Parts of this target's surface pull a binder in different directions. An exposed strand offers backbone groups that want hydrogen-bonding partners, and beside it lie greasy patches of phenylalanine, isoleucine and cysteine. Around these, lysines and an arginine sit close to aspartates and glutamates, so a charge that suits one spot may be repelled a short distance away. How can one small protein satisfy all of this?

The target is thiopurine S-methyltransferase from Legionella jamestowniensis, a member of an enzyme family known for methylating thiopurine drugs. Everything below, structures and outcomes alike, is computed: none of these binders has been made or tested, and every effect on binding is a prediction.

Target sequence: MSRVKQFWLDMWQEGKIPFHQKTVNTDLLKYWPCLNLSLGAKILLPLCGKSLDMLWLAKQGFHVFGIELSELAVQQFVEDNHLTMTKSTKSGVIYYSTEGIRISVSDIFQLNADLIPKVDAIYDRASLIALPASLRQSYVDICLQGLKSQGKILLKTMRYEDKHIEGPPFSVTSDEVFLLYGSCQTITCIKSEDSQSIDNECLFKQGVHQAKHEVWLIQK

Starting design, an 88-residue minibinder and the first baseline: MKKDVYIAVFLSREDGETYPHIITRVKNIDDEEIEKLLKEIEEKLKKGKLTSDKVSEPDDKFFDPDNLIAEYDLKVGGKSFIIRIYEI

Backbone model:
Amino acid sequence: MSRVKQFWLDMWQEGKIPFHQKTVNTDLLKYWPCLNLSLGAKILLPLCGKSLDMLWLAKQGFHVFGIELSELAVQQFVEDNHLTMTKSTKSGVIYYSTEGIRISVSDIFQLNADLIPKVDAIYDRASLIALPASLRQSYVDICLQGLKSQGKILLKTMRYEDKHIEGPPFSVTSDEVFLLYGSCQTITCIKSEDSQSIDNECLFKQGVHQAKHEVWLIQK
Amino acid sequence: MKKDVYIAVFLSREDGETYPHIITRVKNIDDEEIEKLLKEIEEKLKKGKLTSDKVSEPDDKFFDPDNLIAEYDLKVGGKSFIIRIYEI
Repeated sequence: MSRVKQFWLDMWQEGKIPFHQKTVNTDLLKYWPCLNLSLGAKILLPLCGKSLDMLWLAKQGFHVFGIELSELAVQQFVEDNHLTMTKSTKSGVIYYSTEGIRISVSDIFQLNADLIPKVDAIYDRASLIALPASLRQSYVDICLQGLKSQGKILLKTMRYEDKHIEGPPFSVTSDEVFLLYGSCQTITCIKSEDSQSIDNECLFKQGVHQAKHEVWLIQK
Repeated sequence: MKKDVYIAVFLSREDGETYPHIITRVKNIDDEEIEKLLKEIEEKLKKGKLTSDKVSEPDDKFFDPDNLIAEYDLKVGGKSFIIRIYEI
């Protein structure tokens, strides 16, 4: 088990989940219409945790496929939102399913690519920036493999001055986004906004008091 | 004939200052395709599908004036935009 995998399992077990939002992400609400997707479109949420954004997307008429390493996170998603989800096993992989949402309990780096459905779009929040630099290209390649031709990505990144700062969340620069998604037809930064405060205790203690929050629209 | 470009949309303010609003990197595009994409960007700006209420500067190394190949003015919804195209 890699140190990155064990780190995130421990964080869920210990309830140290500062990335979790108790309301639907406001950038999702504002910018998702820019993808101009048809009803019934399939949406991948990698490293989805217990994100309320899955519920919002399903309510908008999309079919959500989540990938989450921690079964505890998925169980909390079910419990916190008072959901009834069917637990099943297929090809050795655990799934939680309800109308419009299916979550694979799996390590995205170990999941057989054939088990990742071809999707029309990807919503990436608190996923790319959760990974150390050495894993980001491999992660992006896996996500792009699951994305249909002309498929779209709504990506949220964070960047800050990272001299000797240890994530997660990691600082992911504009240059790195252009590099990681370099095979894609278009890569657009549609928001770049300074934050006056950081609601992450670990980063704050390391001296990170401001960050830029960016939203990207990418088309394969 | 085809090239990689940055297409940067800048918002012009009443004080005469311009700020980056949207930056798009496009691979393998020729002049005809650029014209079609500019029309699409204009249509999306008119519909509010490419909008930001607050823009901070991205890394300005993407805006090297020596690489500027085109510049257009555009007015949409009472806002003035400048679209600049930089060859990579």

In the modelled complex, the binder's strand 2 lies along the target strand that includes Ile187 and Cys189, while its loops reach the charged surroundings.

## Arg25Lys

Binder residue 25 sits in strand 2. What happens when its arginine becomes lysine, with the positive charge kept?

The variant shows a predicted loss, so the starting design remains the baseline. There, Arg25 packs against the target's Phe178 and Ile187, and its backbone pairs with that of Ile187. Lys25 is not placed with confidence, so its contacts are unknown. Charge alone evidently isn't enough; perhaps lysine's slimmer end is a poorer match than arginine's broad, flat one.

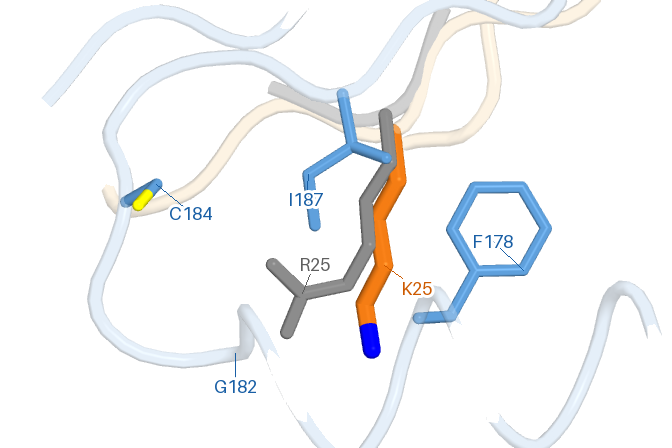
Close-up of Arg25Lys, with the old side chain gray, the new one orange and target residues Phe178, Gly182, Cys184 and Ile187 blue. Dashes in these pictures mark polar contacts in a single prediction; the description keeps to bonds found in a majority of the models.

## Asp53Glu/Glu57Arg

Two loop residues of the binder change together: Asp53 becomes the longer glutamate, and Glu57 swaps its negative charge for arginine's positive one. Does the pair matter?

The calculation sees almost no difference, and the baseline stays. Asp53 forms a salt bridge with the target's Lys30, while Glu57 has no lasting contact. Neither new side chain is positioned reliably. Glutamate keeps the negative charge at 53, which may help explain the even result, but the two effects can't be separated.

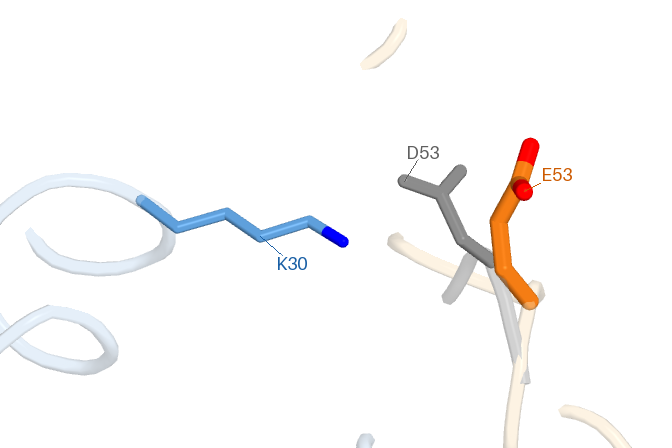
Close-up of Asp53Glu laid onto the earlier design's pose, with target residue Lys30.

## Lys49Trp

Lys49 is in a binder loop. What if this charged, flexible side chain gives way to a large aromatic one?

Lys49Trp is predicted to boost binding, and it becomes the new baseline. Lys49 makes a hydrogen bond to the target's Asn36. Trp49 gives that up and packs against Cys34 and Asn36 instead. The gain probably reflects the broader surface that tryptophan can bury here.

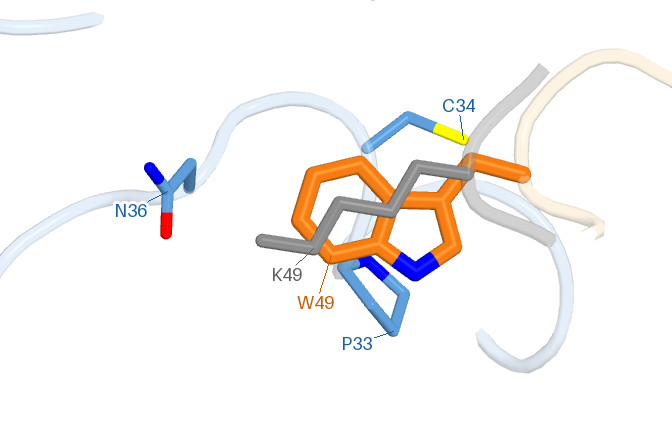
Close-up of Lys49Trp, with target residues Pro33, Cys34 and Asn36.

## Arg25Ile

Back in strand 2, can a branched, greasy isoleucine stand in for Arg25?

There is a large predicted loss, and the baseline is unchanged. In this baseline, Arg25 packs on Phe178 and Gly182 of the target, its side chain hydrogen-bonds to the backbone of Gly182 and Cys184, and its backbone pairs with Ile187. The pose of Ile25 is uncertain, but its side chain has no polar group with which to replace those hydrogen bonds, a likely reason for the drop.

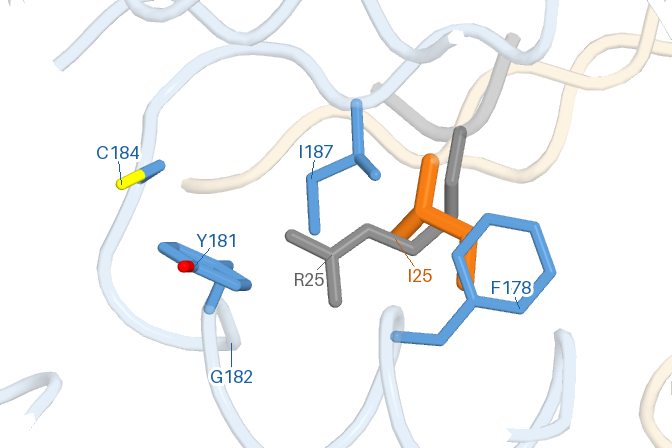
Close-up of Arg25Ile, with target residues Phe178, Tyr181, Gly182, Cys184 and Ile187.

## Arg25Phe

If isoleucine is small for this place, would a bulky aromatic ring, a possible partner for Phe178, do the job?

Arg25Phe is disfavored by the calculation too, and the baseline holds. The arginine contacts at stake are those just described. Phe25 has no dependable pose, so its own contacts can't be read. Like isoleucine, phenylalanine cannot make side-chain hydrogen bonds, and its size and aromaticity don't appear to compensate.

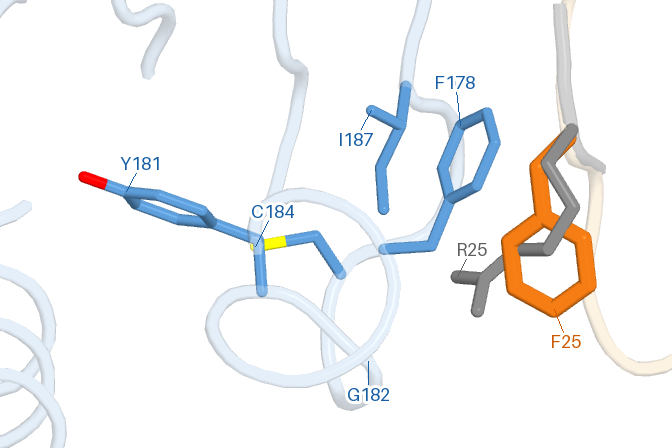
Close-up of Arg25Phe, with target residues Phe178, Tyr181, Gly182, Cys184 and Ile187.

## Lys27Pro

Lys27 lies two residues further along strand 2. What does proline do in its place?

Binding is predicted to diminish sharply, and the baseline stays put. The side chain of Lys27 hydrogen-bonds to the backbone of the target's Gly182, while its own backbone hydrogen-bonds to Gln185, including a strand-to-strand pairing. The model doesn't settle where Pro27 goes. Proline has no backbone N-H to offer in a strand, which probably undermines the pairing.

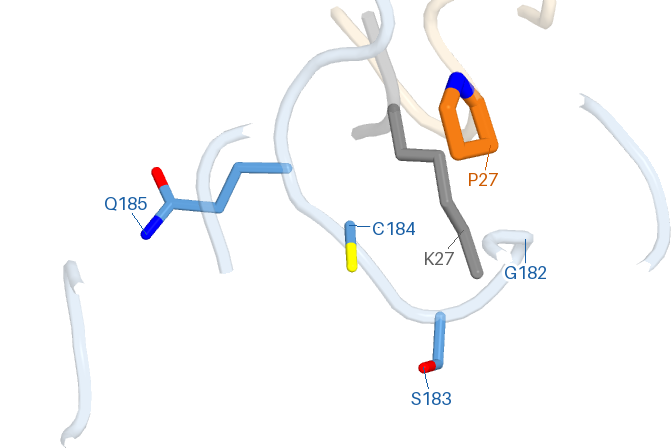
Close-up of Lys27Pro, with target residues Gly182, Ser183, Cys184 and Gln185.

## Phe62Glu

Phe62 sits in a binder loop. Is its aromatic ring needed, or will a negatively charged glutamate serve?

The two come out nearly level, so the baseline is kept. Phe62 packs against the target's Phe178, and Glu62 finds no lasting partner. In the same variant, the binder's Asp59 no longer sits near the like-charged Asp175. Easing that repulsion may offset the lost packing, though the contacts don't prove it.

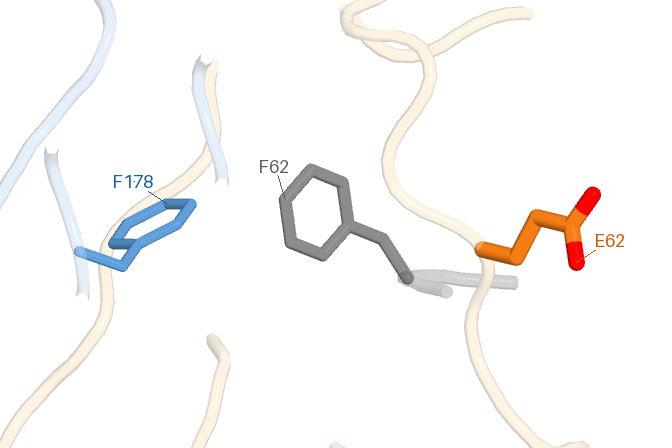
Close-up of Phe62Glu, with target residue Phe178.

## Lys44Phe/Asp60Ser

This variant joins a change in helix 1, lysine to phenylalanine at 44, with one in a loop, aspartate to serine at 60. Does the pair help?

It is favored by the calculation, and both changes enter the baseline. Lys44 has no steady contact with the target, whereas Phe44 packs on Cys34 and Ile190. Residue 60 has no steady contact before or after. A greasy ring suits a greasy patch, so Phe44 may well contribute, but no variant tests either change alone.

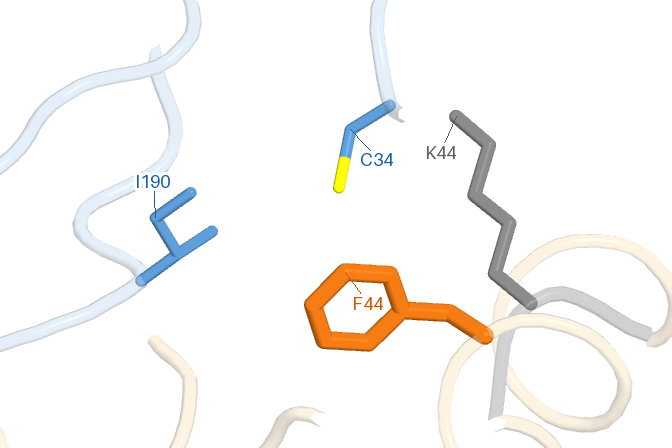
Close-up of Lys44Phe, with target residues Cys34 and Ile190.

## Arg25Leu/Glu57Trp

Here leucine replaces Arg25 in strand 2 while tryptophan replaces Glu57 in the loop. Can new loop packing accompany a greasy residue 25?

The pair brings a predicted loss, and the baseline does not move. Leu25 keeps its packing on the target's Phe178 and Ile187 and its backbone pairing with Ile187, but the side-chain hydrogen bond to the backbone of Cys184 is gone. Trp57 packs on Cys189, where Glu57 has only a slight contact with Arg159. Ser56 and Pro58 also gain contacts, with Arg159 and Ser174. The added packing may simply not repay the missing polar contact.

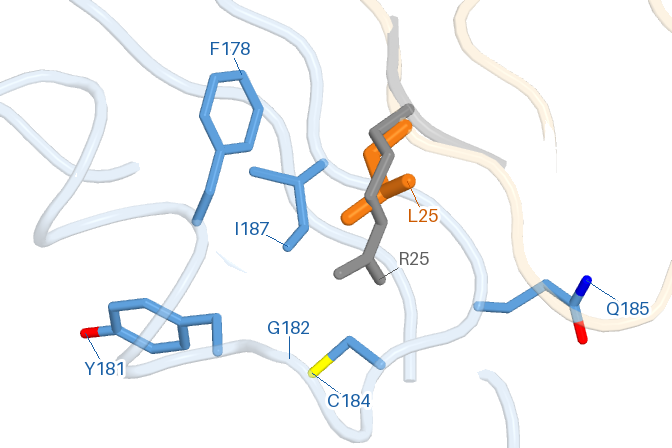
Close-up of Arg25Leu, with target residues Phe178, Tyr181, Gly182, Cys184, Gln185 and Ile187.

## Arg25Leu/Phe62Gln

Now leucine at 25 is paired with glutamine, polar but uncharged, at loop position 62. How does this combination fare?

It is predicted to diminish binding, leaving the baseline as it is. Leu25 still packs on Phe178 and pairs with Ile187 through its backbone, but it loses the packing on Ile187 and the hydrogen bond to Cys184. Phe62 packs on Asp175 and Phe178; Gln62 has only a marginal contact with Asp175. Thr51 gains packing on Lys30. Both positions give up contacts, so the blame can't be divided.

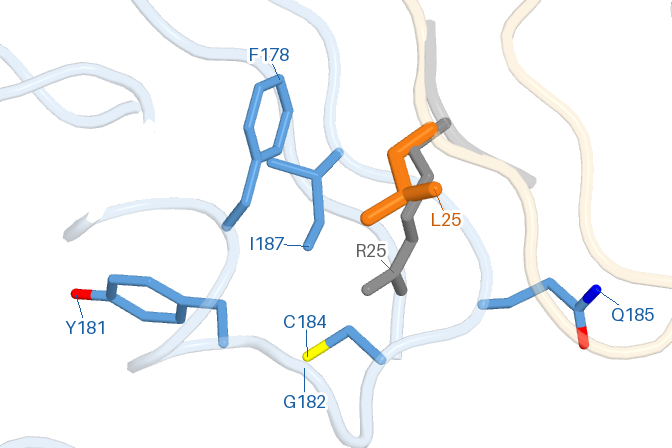
Close-up of Arg25Leu, with target residues Phe178, Tyr181, Gly182, Cys184, Gln185 and Ile187.

## Thr24Ser/Ser56Glu

One change trims Thr24 in strand 2 to serine; the other turns loop residue Ser56 into a longer, negatively charged glutamate. What do they do together?

The result is a large predicted gain, and this variant is the new baseline. Ser24 keeps threonine's hydrogen bond to, and packing on, the target's Thr188. Ser56 hydrogen-bonds to Glu214 and, through its backbone, to Ser192. Glu56 trades these for a salt bridge with Arg159 and several hydrogen bonds to Ser174. Elsewhere, Ile23 newly packs on Phe178 and Cys189, and Asp53 hydrogen-bonds to the backbone of Asp194, while Val26 loses its packing on Thr186. Opposite charges at 56 and Arg159 plausibly help, but the pair shares the credit.

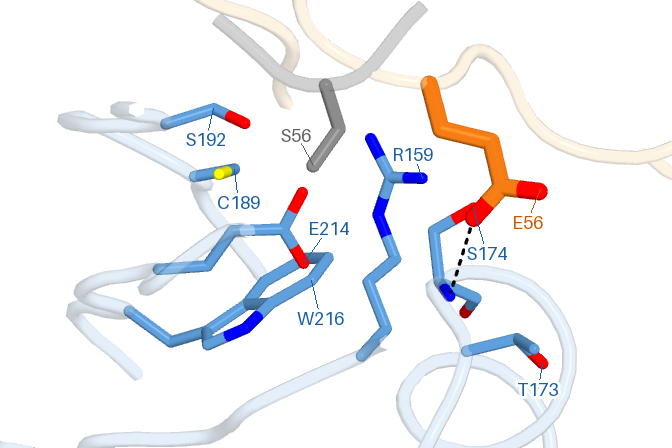
Close-up of Ser56Glu, with target residues Arg159, Thr173, Ser174, Cys189, Ser192, Glu214 and Trp216.

## Glu56Asp

Aspartate carries the same charge as glutamate on a shorter side chain. Is charge all that position 56 needs?

The change is disfavored, and the baseline keeps Glu56. Asp56 still forms the salt bridge with the target's Arg159, but it loses the contacts with Ser174 and sits near the like-charged Glu214. Ile23's packing and Asp53's hydrogen bond to Asp194 disappear as well. Length seems to matter here alongside charge.

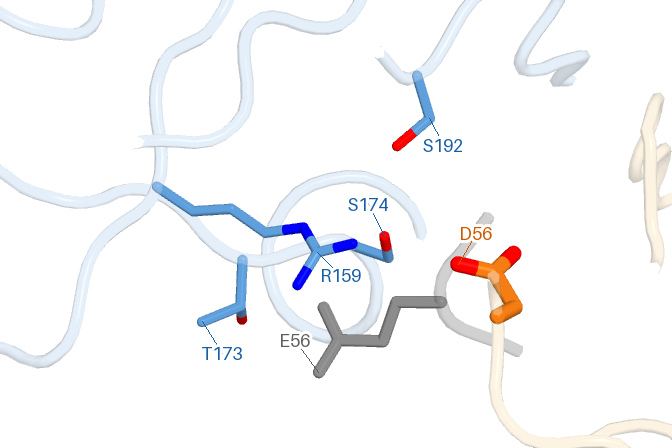
Close-up of Glu56Asp, with target residues Arg159, Thr173, Ser174 and Ser192.

## Arg25Ile/Leu37Lys

Isoleucine returns at position 25, this time with lysine replacing Leu37 in helix 1. Does the new setting alter the picture?

This variant carries a predicted loss, and the baseline stands. Ile25 retains packing on Phe178 and backbone pairing with Ile187, but not the packing on Ile187 or arginine's side-chain hydrogen bonds to Gly182 and Cys184. Leu37 has no steady contact, and Lys37 only a faint one with Thr186. Glu56 also loses a hydrogen bond to the backbone of Ser174. The missing polar contacts at 25 are a likely factor, though Leu37Lys may play a part.

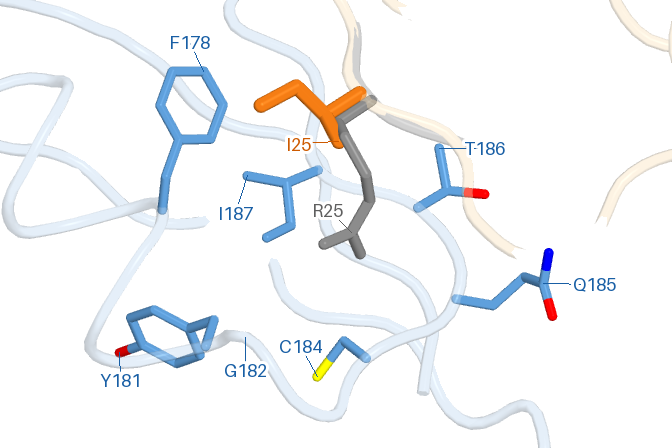
Close-up of Arg25Ile, with target residues Phe178, Tyr181, Gly182, Cys184, Gln185, Thr186 and Ile187.

## Val55Met

Val55 is a compact greasy residue in a binder loop. Would the longer, more flexible methionine be an improvement?

No: binding is predicted to weaken, and valine remains in the baseline. Val55 packs on the target's Cys189 and Ser192, while Met55 has no steady contact. Lys61 gains a salt bridge with Asp175, yet Ile23's packing and Asp53's hydrogen bond to Asp194 are lost. Methionine's extra length may fit poorly among these neighbors.

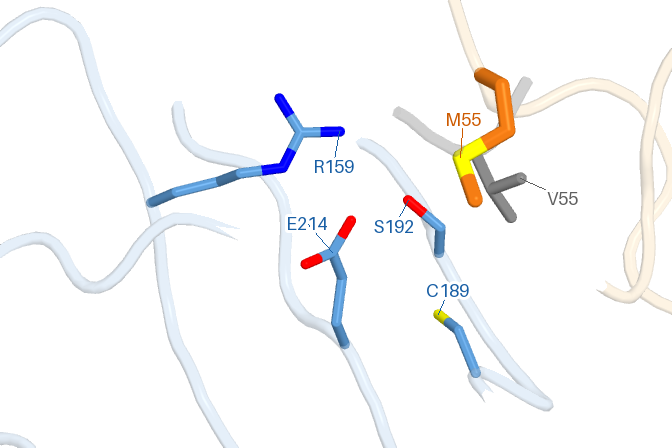
Close-up of Val55Met, with target residues Arg159, Cys189, Ser192 and Glu214.

## Thr51Ser/Val55Met

Methionine at 55 now comes with a smaller serine at loop position 51. Does the company change the verdict?

The pair is again disfavored, and the baseline is retained. Ser51 improves on threonine's slight contacts, packing on Lys191 and hydrogen-bonding to Glu193. Met55 this time keeps valine's packing on Cys189 and Ser192, so lost contact at 55 cannot be the whole story. Trp49 gains packing on Pro33 and Lys61 a salt bridge with Asp175, but Ile23 loses its packing, and Glu56 loses its packing on Arg159 and lies near the like-charged Asp194. That disturbance nearby may outweigh the gains.

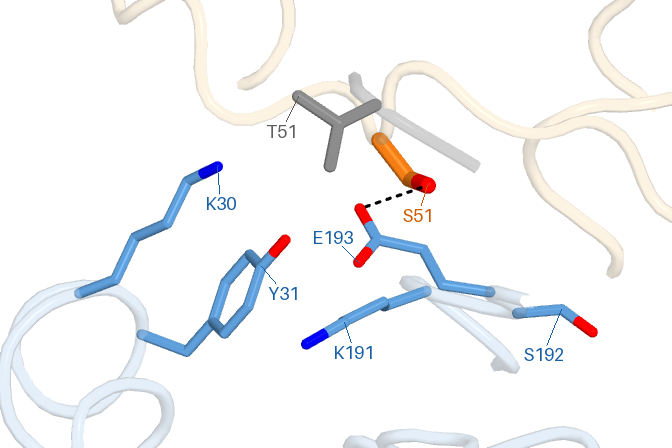
Close-up of Thr51Ser, with target residues Lys30, Tyr31, Lys191, Ser192 and Glu193.

## Arg25Ile/Asp53Ser

Isoleucine at 25 meets a second loop change, Asp53 to the small, uncharged serine. What is the outcome?

Once more there is a predicted loss, and the baseline survives. Ile25 keeps Phe178 and the backbone pairing but drops the other arginine contacts. Asp53 packs on Glu193 and hydrogen-bonds to the backbone of Asp194, despite lying near that residue's like charge. Ser53 keeps the packing and hydrogen-bonds to the backbone of Ser192 instead. Since 53 largely swaps one contact for another, the loss at 25 may weigh more, but the pair doesn't settle it.

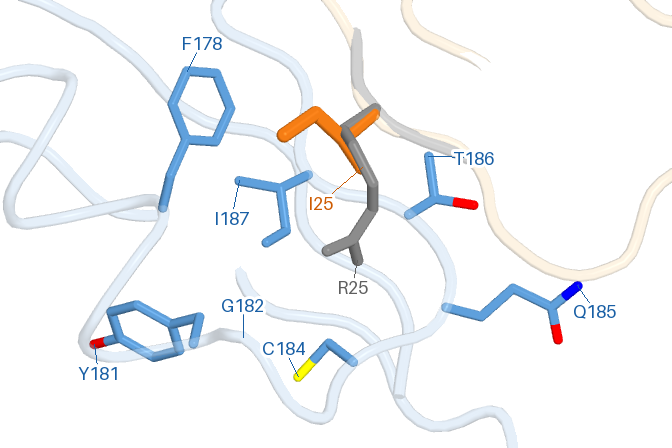
Close-up of Arg25Ile, with target residues Phe178, Tyr181, Gly182, Cys184, Gln185, Thr186 and Ile187.

## The design that remains

The overall best is the Thr24Ser/Ser56Glu variant, which also carries Lys49Trp and Lys44Phe/Asp60Ser. Compared with the starting design, it has a large predicted gain.

Final design: MKKDVYIAVFLSREDGETYPHIISRVKNIDDEEIEKLLKEIEEFLKKGWLTSDKVEEPDSKFFDPDNLIAEYDLKVGGKSFIIRIYEI

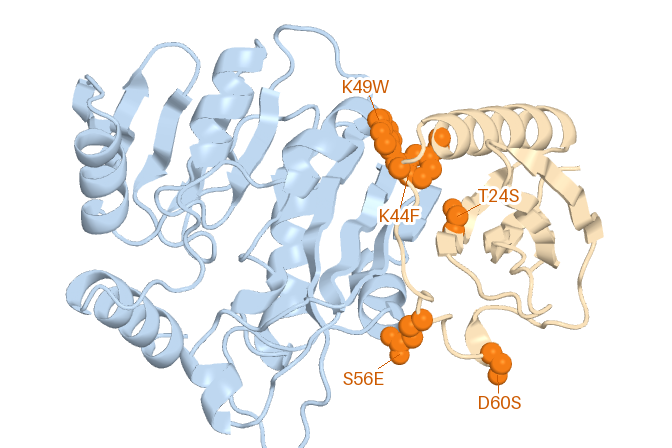
The whole final complex, with the target pale blue, the binder pale orange and the side chains that differ from the start shown as orange spheres.

## What this target wants from a binder

The predictions favor a binder strand that pairs with the target's backbone from Gln185 to Cys189. Within it, position 25 wants arginine: lysine, isoleucine and phenylalanine each lose alone, and leucine loses in both pairs tried. A side chain that combines breadth with hydrogen bonding seems to suit the site. At 27, proline should be avoided; other replacements for lysine are untested.

Near Cys34, a large aromatic residue at 49 is favored, and one at 44 probably helps, though it was tried only alongside Asp60Ser. Facing Arg159 and Ser174, position 56 appears to want a negative charge with glutamate's length, since aspartate does worse. At 55, compact valine is preferred to methionine.

Other positions are less clear. Glutamate at 62 costs little, so the aromatic ring there looks dispensable, at least in that earlier baseline. Position 53 was changed only in pairs, so its needs remain open. Overall, the advice is to keep the strand pairing intact, place aromatic rings by the greasy patch, and match each charge to its neighbors, watching for the target's acidic Asp175, Asp194 and Glu214.